Researcher: How does a nanobody cover exposed leucines and isoleucines while also satisfying the serines and arginines beside them? That is the problem at this mostly helical site on an anti-sigma factor antagonist from Streptomycetaceae.

The target sequence: MFSVEVRQEERGTVLVLRGELDFDSAVQLDEAGHRGPGAAASGPVVVDLAALTFCDSSGISALLRLYRDLSAQGRALRLAAVPPTVRRLFTLTGLDQIFTVHADVHEALAAAPAGPDTAPGAGAPAPQNRKESA

The starting nanobody: EVQLVESGGGVVQPGGSLRLSCAASGFVFITWDMSWVRQAPGKGPEWVSSIDPLGGSTYYADSVKGRFTISRDNSKNTLYLQMNSLRPEDTALYYCARELDGGSGEFFKSSQGTLVTVSS

Predicted complex (target, then binder):
Amino acid sequence: MFSVEVRQEERGTVLVLRGELDFDSAVQLDEAGHRGPGAAASGPVVVDLAALTFCDSSGISALLRLYRDLSAQGRALRLAAVPPTVRRLFTLTGLDQIFTVHADVHEALAAAPAGPDTAPGAGAPAPQNRKESA
Amino acid sequence: EVQLVESGGGVVQPGGSLRLSCAASGFVFITWDMSWVRQAPGKGPEWVSSIDPLGGSTYYADSVKGRFTISRDNSKNTLYLQMNSLRPEDTALYYCARELDGGSGEFFKSSQGTLVTVSS
């Protein structure tokens, strides 16, 4: 069973994902991405993947849509606690250059503030996956 | 500047096949759901098919299911529509479109489209 829990934090919004993000559940992430951050909210949106047990290309597509929508609002999308199998999918699909990945939610919320530096094409200061051997 | 340029249309007999292409530029193609929309002479636009960013989910109007296949090549920023078993009712101007919100909501289309004529 898949779920998204929205947590409003002082430094941003956290979306906690649990279970399997796939073709059947992707819409729940889409809906949470539209409603969860809030109308007046600012700061990054952190997606916590620690409890994610499965993700396929449909799940990654939902993350890409969230990234696009947040970027249009000038907000950063940051991923936290990406499981090794999901990290491998990012490498195989060439998405290491799009997603900013952190070890955990605390690190993701502490990173540089949202703004022009986090817009599409501007890049974000964040730990990078190694590009070789992944 | 967002650009979507369709090609591959033409005249074909019933039962034939065509493959449409849409070259995209001016936006981050891989982050967008993409669609094909068609407009037959004298009719309003009709959604045909959609595909998610990585191609894992595809969707079709009932009138084309089983005959048409949408696909994309993100390394070439190109969207495709393979149309098989074409019928006279498929005659239309075909547009590619960039979907907002991952569904049947707002979309951007700036192209002239590519004409498909199915006639004996």
């Amino acid at each position: 069973m898949f779920s998204v829990e929205v947590r409003q934090e002082e430094r941003g919004t956290v979306l906690v994902l649990r279970g399997e993000l796939d073709f059947d559940s992707a819409v729940q992430l889409d809906e949470a991405g539209h409603r969860g951050p809030g109308a007046a909210a600012s700061g990054p949106v952190v997606v916590d993947l620690a409890a994610l047990t499965f993700c396929d290309s449909s799940g990654i597509s939902a993350l890409l849509r969230l990234y696009r929508d947040l970027s249009a609002q000038g907000r950063a999308l940051r991923l936290a606690a990406v499981p090794p199998t999901v990290r491998r999918l990012f490498t195989l699909t060439g998405l290491d250059q799009i997603f900013t990945v952190h070890a955990d939610v605390h690190e993701a919320l502490a990173a540089a503030p949202a703004g022009p530096d986090t817009a599409p094409g501007a890049g974000a200061p964040a730990p990078q996956n190694r590009k070789e051997s992944a | 500047e967002v650009q979507l340029v369709e090609s591959g249309g033409g005249v074909v007999q019933p039962g034939g096949s065509l493959r449409l292409s849409c070259a995209a530029s001016g936006f981050v193609f891989i982050t967008w759901d993409m669609s094909w929309v068609r407009q037959a002479p004298g009719k309003g636009p009709e959604w045909v098919s959609s595909i998610d960013p990585l191609g894992g989910s595809t969707y079709y109007a009932d009138s084309v299911k089983g005959r048409f296949t949408i696909s994309r090549d993100n390394s070439k920023n190109t969207l495709y529509l393979q149309m098989n078993s074409l019928r006279p009712e498929d005659t239309a101007l075909y547009y590619c479109a960039r979907e907002l919100d991952g569904g049947s909501g707002e979309f951007f289309k700036s192209s002239q489209g590519t004409l498909v004529t199915v006639s004996s």

Modeller: The structures and binding outcomes here are all predictions, with no measurements behind them. Numbering is sequential along each chain, not an antibody scheme. Each candidate is built from and compared with the template, the best design so far.

Researcher: What happens when the binder's Ile30 goes to Trp and Asp33 to Glu?

Modeller: The candidate ranks far lower. In the template, Ile30 rests against target Leu95 and Asp33 forms a salt bridge with target Arg65. Larger side chains could disturb either contact, but there is no reliable pose to check.

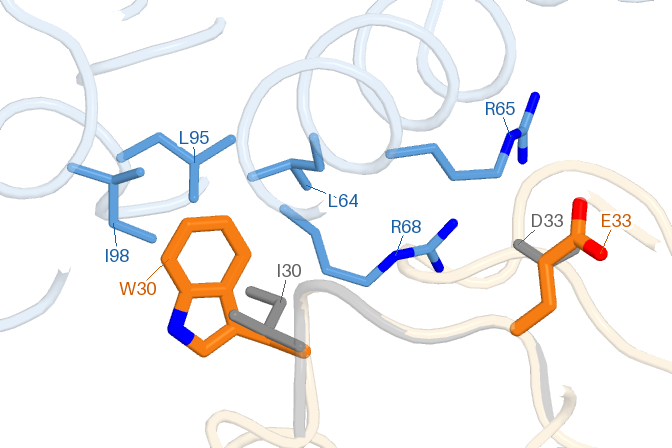
Ile30 to Trp and Asp33 to Glu, overlaid on the template pose near target Arg65 and Leu95, with old side chains gray, new ones orange and target residues blue. Dashes in these pictures mark polar contacts in a single prediction; the text goes by what most predictions agree on, which may be fewer bonds.

Researcher: What about Thr31 to Ile with Ser57 to Asp?

Modeller: Predicted affinity falls. Thr31 lies against target Tyr67 and Arg68, with a backbone hydrogen bond to the arginine. Binder Ser57 touches target Phe23 and hydrogen-bonds to target Ser58. Both changes remove a small hydroxyl side chain, but the new pose is uncertain and neither can be singled out.

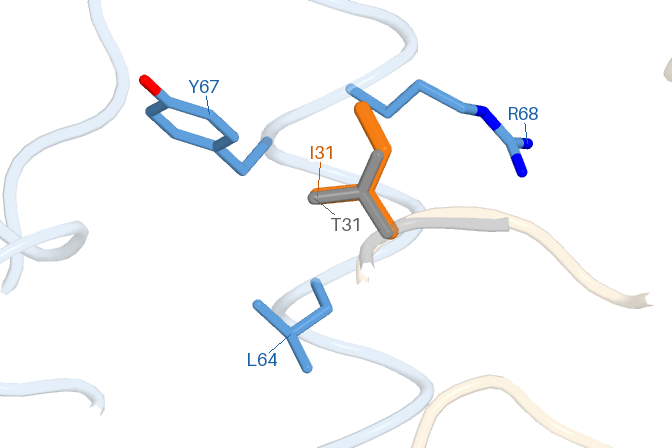
Thr31 to Ile, overlaid on the template pose beside target Leu64, Tyr67 and Arg68.

Researcher: And Leu54 to Lys with Asp101 to Thr?

Modeller: The predicted effect is strongly negative. Leu54 nestles against the target's Ser57, Ile60 and Leu64, whereas Asp101 has no stable contact. Burying a lysine charge in that largely nonpolar patch is a plausible cost, though the candidate cannot be placed confidently.

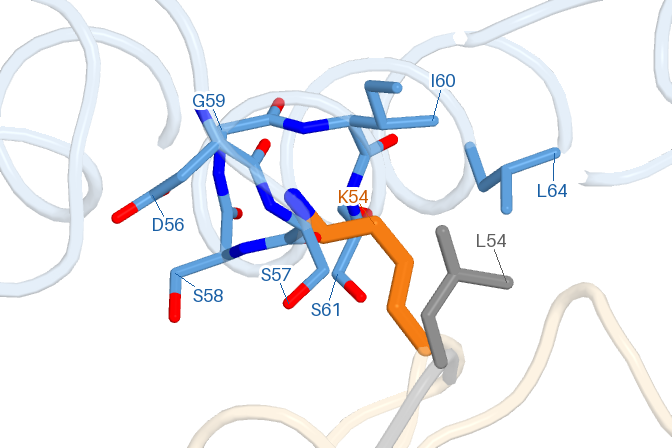
Leu54 to Lys, overlaid on the template pose among target Ser57, Ile60, Ser61 and Leu64.

Researcher: How does Leu54 to Ile fare alone?

Modeller: It ranks lower. Besides its packing, Leu54 has a backbone hydrogen bond to target Ser61. Isoleucine is similarly hydrophobic but branches nearer the backbone, so shape may be the difficulty. No dependable pose confirms that.

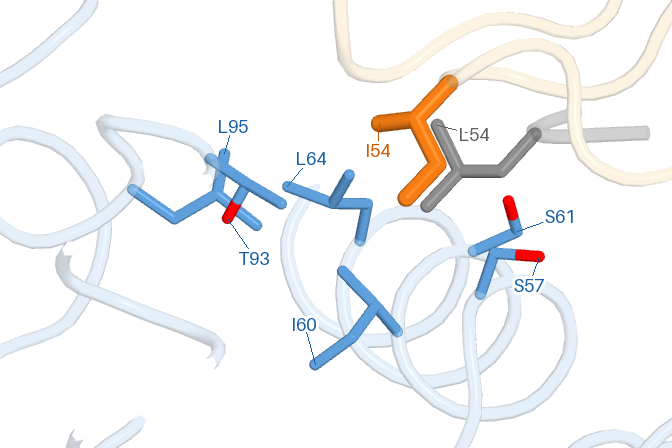
Leu54 to Ile, with target Ile60, Ser61, Leu64 and Leu95.

Researcher: Suppose Gly56 goes to Gln and Tyr59 to Thr?

Modeller: Predicted affinity falls sharply. Gly56 only grazes the target's Ser57 and Ser58, and Tyr59 just brushes target Phe23. Such light contacts do not explain the loss, and the new pose is unresolved. Perhaps the loop needs glycine's backbone freedom.

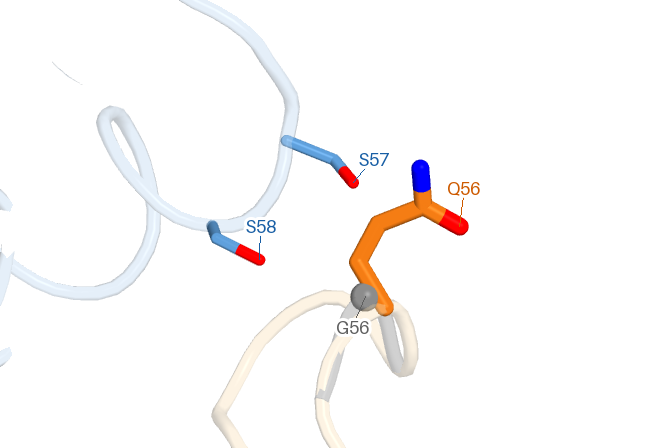
Gly56 to Gln, overlaid on the template pose near target Ser57 and Ser58.

Researcher: What does Leu54 to Met do?

Modeller: Predicted affinity rises, and this becomes the template. The pose shifts, and Met54 keeps leucine's contacts and backbone hydrogen bond while adding packing against the target's Ser61, Thr93 and Leu95. Its longer, flexible, unbranched chain probably follows this surface more closely.

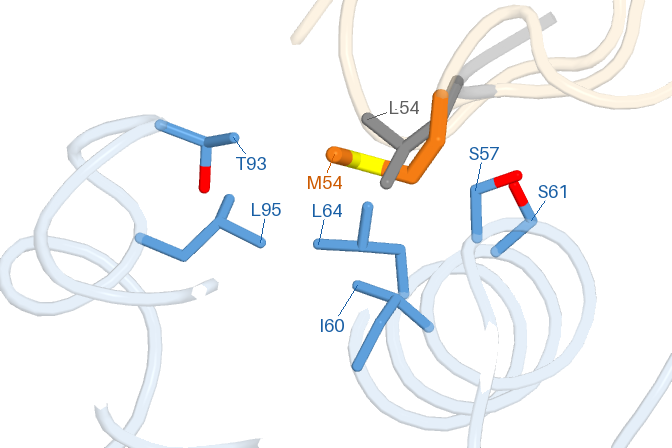
Leu54 to Met, with target Ile60, Ser61, Leu64, Thr93 and Leu95.

Researcher: And Phe27 to Ile with Met54 to Phe?

Modeller: That candidate ranks lower. Neither residue at binder position 27 holds a target contact, and Phe54 meets the same partners as Met54, so the contacts leave this unexplained. A rigid ring may fit less well, or Phe27 may support its own loop.

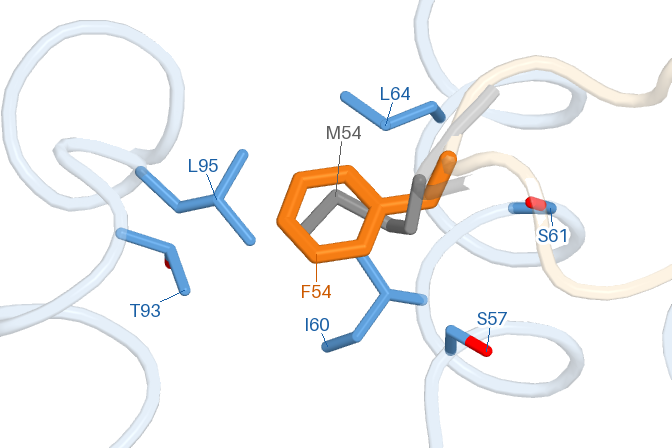
Met54 to Phe, with target Ile60, Leu64, Thr93 and Leu95.

Researcher: What about Asp33 to Glu by itself?

Modeller: The predicted effect is large and negative. The salt bridge to target Arg65 disappears, the pose moves, and Glu33 only skims target Arg65 and Arg68. Since the charge is unchanged, the extra methylene probably puts the carboxylate out of position.

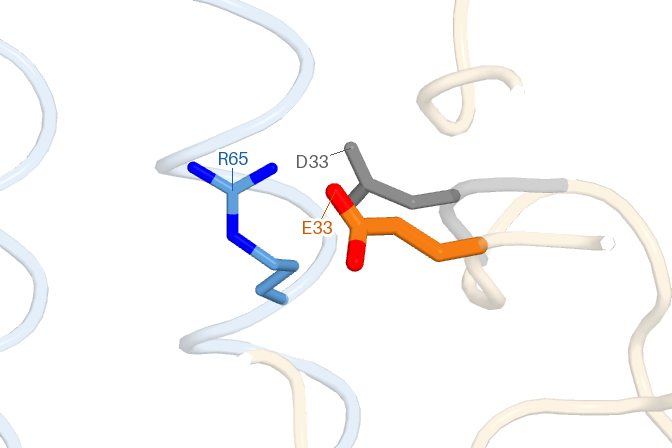
Asp33 to Glu, beside target Arg65.

Researcher: How does Pro53 to Tyr compare?

Modeller: It ranks far lower. Pro53 sits against target Ser61 and Leu64, while the tyrosine candidate has no trustworthy pose. A bulky ring may crowd the helix, and the loop loses proline's backbone constraint.

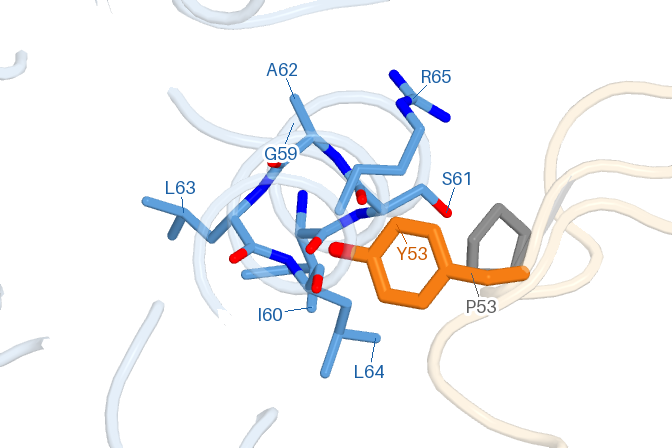
Pro53 to Tyr, overlaid on the template pose near target Ser61, Leu64 and Arg65.

Researcher: What comes of Tyr59 to Phe with Gly102 to Pro?

Modeller: The predicted effect is positive, and both changes enter the template. Tyr59 by now leans on target Phe23, and Phe59 does so without the hydroxyl. Pro102 meets target Arg68, where glycine has no lasting contact. Added packing or a stiffer loop could help, but the contributions of the two changes cannot be separated.

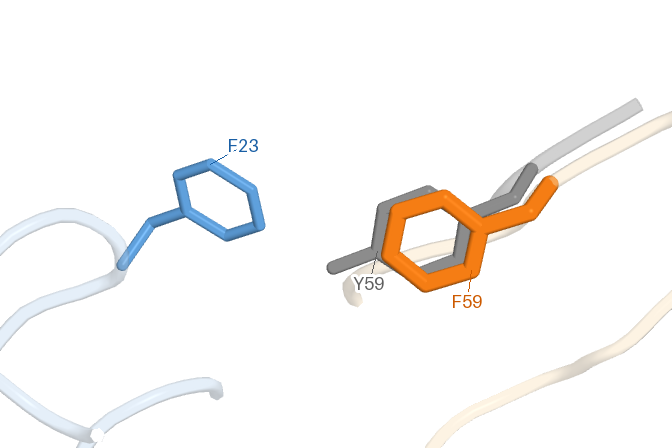
Tyr59 to Phe, beside target Phe23.

Researcher: And Thr31 to Ile with Trp32 to Tyr?

Modeller: Predicted affinity falls steeply. Ile31 still touches target Tyr67 and Arg68, but loses threonine's contact with target Leu64 and the backbone hydrogen bond to Arg68. Tyr32, like tryptophan, lies against that arginine. The pose shifts, and binder Asp101 comes close to target Asp69. Lost bonding and charge repulsion may both contribute.

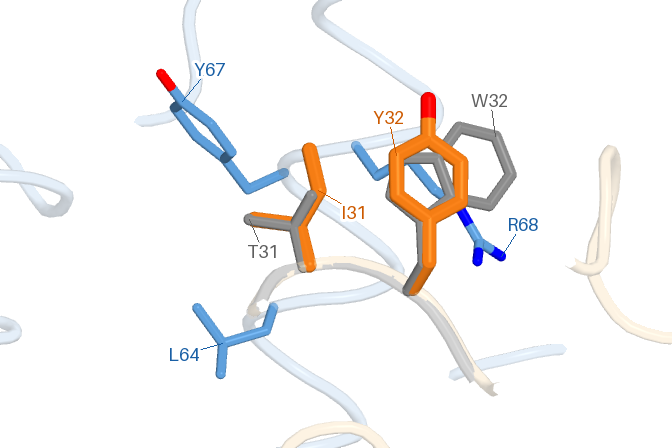
Thr31 to Ile and Trp32 to Tyr near target Leu64, Tyr67 and Arg68, with the template overlaid on the new pose.

Researcher: What if Pro53 goes to Gln?

Modeller: This ranks far lower. Proline's fit against target Ser61 and Leu64 gives way to an uncertain pose. As both flexible glutamine and aromatic tyrosine fare badly, proline's compact, constrained ring seems to matter.

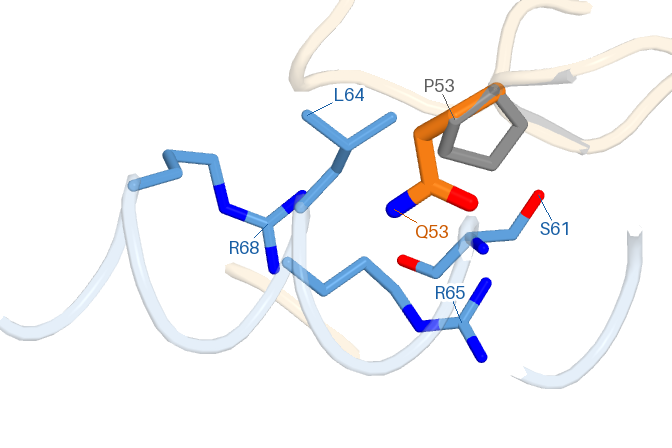
Pro53 to Gln, overlaid on the template pose near target Ser61, Leu64, Arg65 and Arg68.

Researcher: How about binder Ser57 to Thr with Phe108 to Asp?

Modeller: The candidate ranks higher and becomes the template. Thr57 keeps serine's contact with target Phe23 and its hydrogen bond to target Ser58, while position 108 has no persistent target contact before or after. The contacts therefore show no cause. Threonine's methyl might improve packing, or Asp108 might act indirectly.

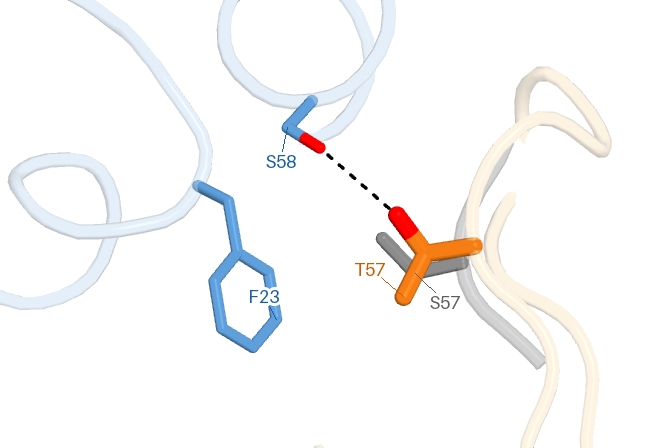
Binder Ser57 to Thr, with target Phe23 and Ser58.

Researcher: And Asp52 to Glu with Pro102 to Glu?

Modeller: Predicted affinity is about level, so the template stays. Glu52 still touches target Ser61, but the hydrogen bond moves from there to target Ser58. Pro102 now rests on target Arg65. Glu102 keeps that contact and adds a salt bridge, and binder Pro53 also reaches the arginine. However, Glu102 approaches target Asp30, so repulsion may cancel the gains.

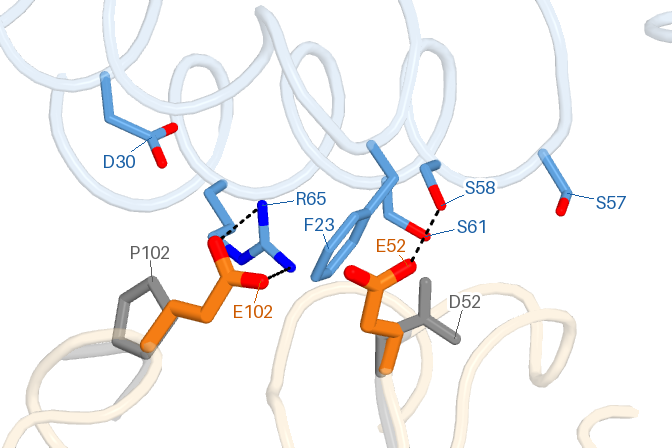
Asp52 to Glu and Pro102 to Glu, with target Asp30, Ser58, Ser61 and Arg65.

Researcher: What about Val28 to Tyr with Met54 to Trp?

Modeller: The predicted effect is negative. Val28 hardly reaches target Ile98, whereas Tyr28 settles against it and target Tyr67. But Trp54 loses methionine's packing with target Ser61 and Leu64, despite keeping the backbone hydrogen bond, and binder Thr31 loses Tyr67. Tryptophan may be too bulky, or Tyr28 may displace Thr31.

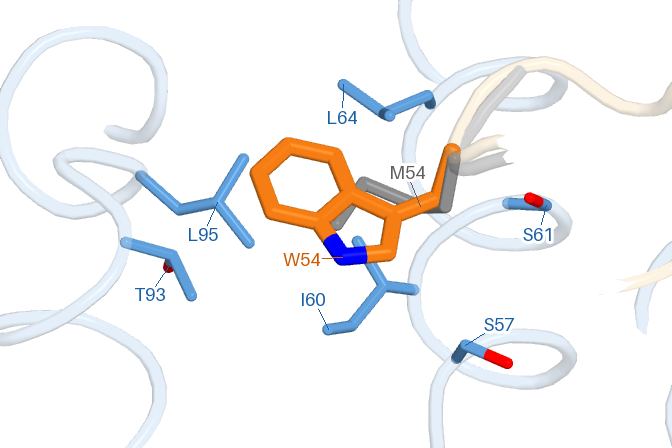
Met54 to Trp near target Ile60, Ser61, Leu64 and Leu95, with the template overlaid on the new pose.

Researcher: Which design is best overall?

Modeller: The one carrying Leu54 to Met, Ser57 to Thr, Tyr59 to Phe, Gly102 to Pro and Phe108 to Asp. It ranks far higher than the start, and its interface is confidently predicted.

Its sequence: EVQLVESGGGVVQPGGSLRLSCAASGFVFITWDMSWVRQAPGKGPEWVSSIDPMGGTTFYADSVKGRFTISRDNSKNTLYLQMNSLRPEDTALYYCARELDPGSGEFDKSSQGTLVTVSS

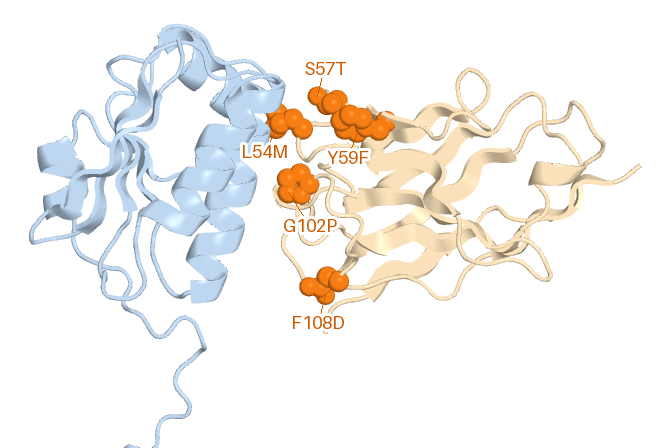
The final complex, with the target pale blue, the binder pale orange and side chains that differ from the start as orange spheres.

Researcher: So what does this target want from a binder?

Modeller: The predictions favor a flexible hydrophobic side chain at binder position 54, where methionine spans the target's Ile60, Leu64, Thr93 and Leu95. They also favor compact proline at 53 and a short acid at 33, paired with target Arg65. Single changes support all three preferences.

The rest is less certain, since it comes from paired changes and modelled contacts. Ile30 and Thr31 cover target Leu64, Thr31 and Trp32 lie against target Arg68, and Thr31 and Leu100 make backbone hydrogen bonds to that arginine. Small polar Asp52 and Thr57 bond to target Ser61 and Ser58 respectively, and Pro102 rests on target Arg65. The favored design also keeps Gly56 and an aromatic ring at 59.

The predictions argue against lengthening Asp33, replacing Pro53 with something larger, or putting isoleucine at 54. More tentatively, they disfavor lysine or large rings at 54, isoleucine at 31, and acids close to the target's Asp30 or Asp69.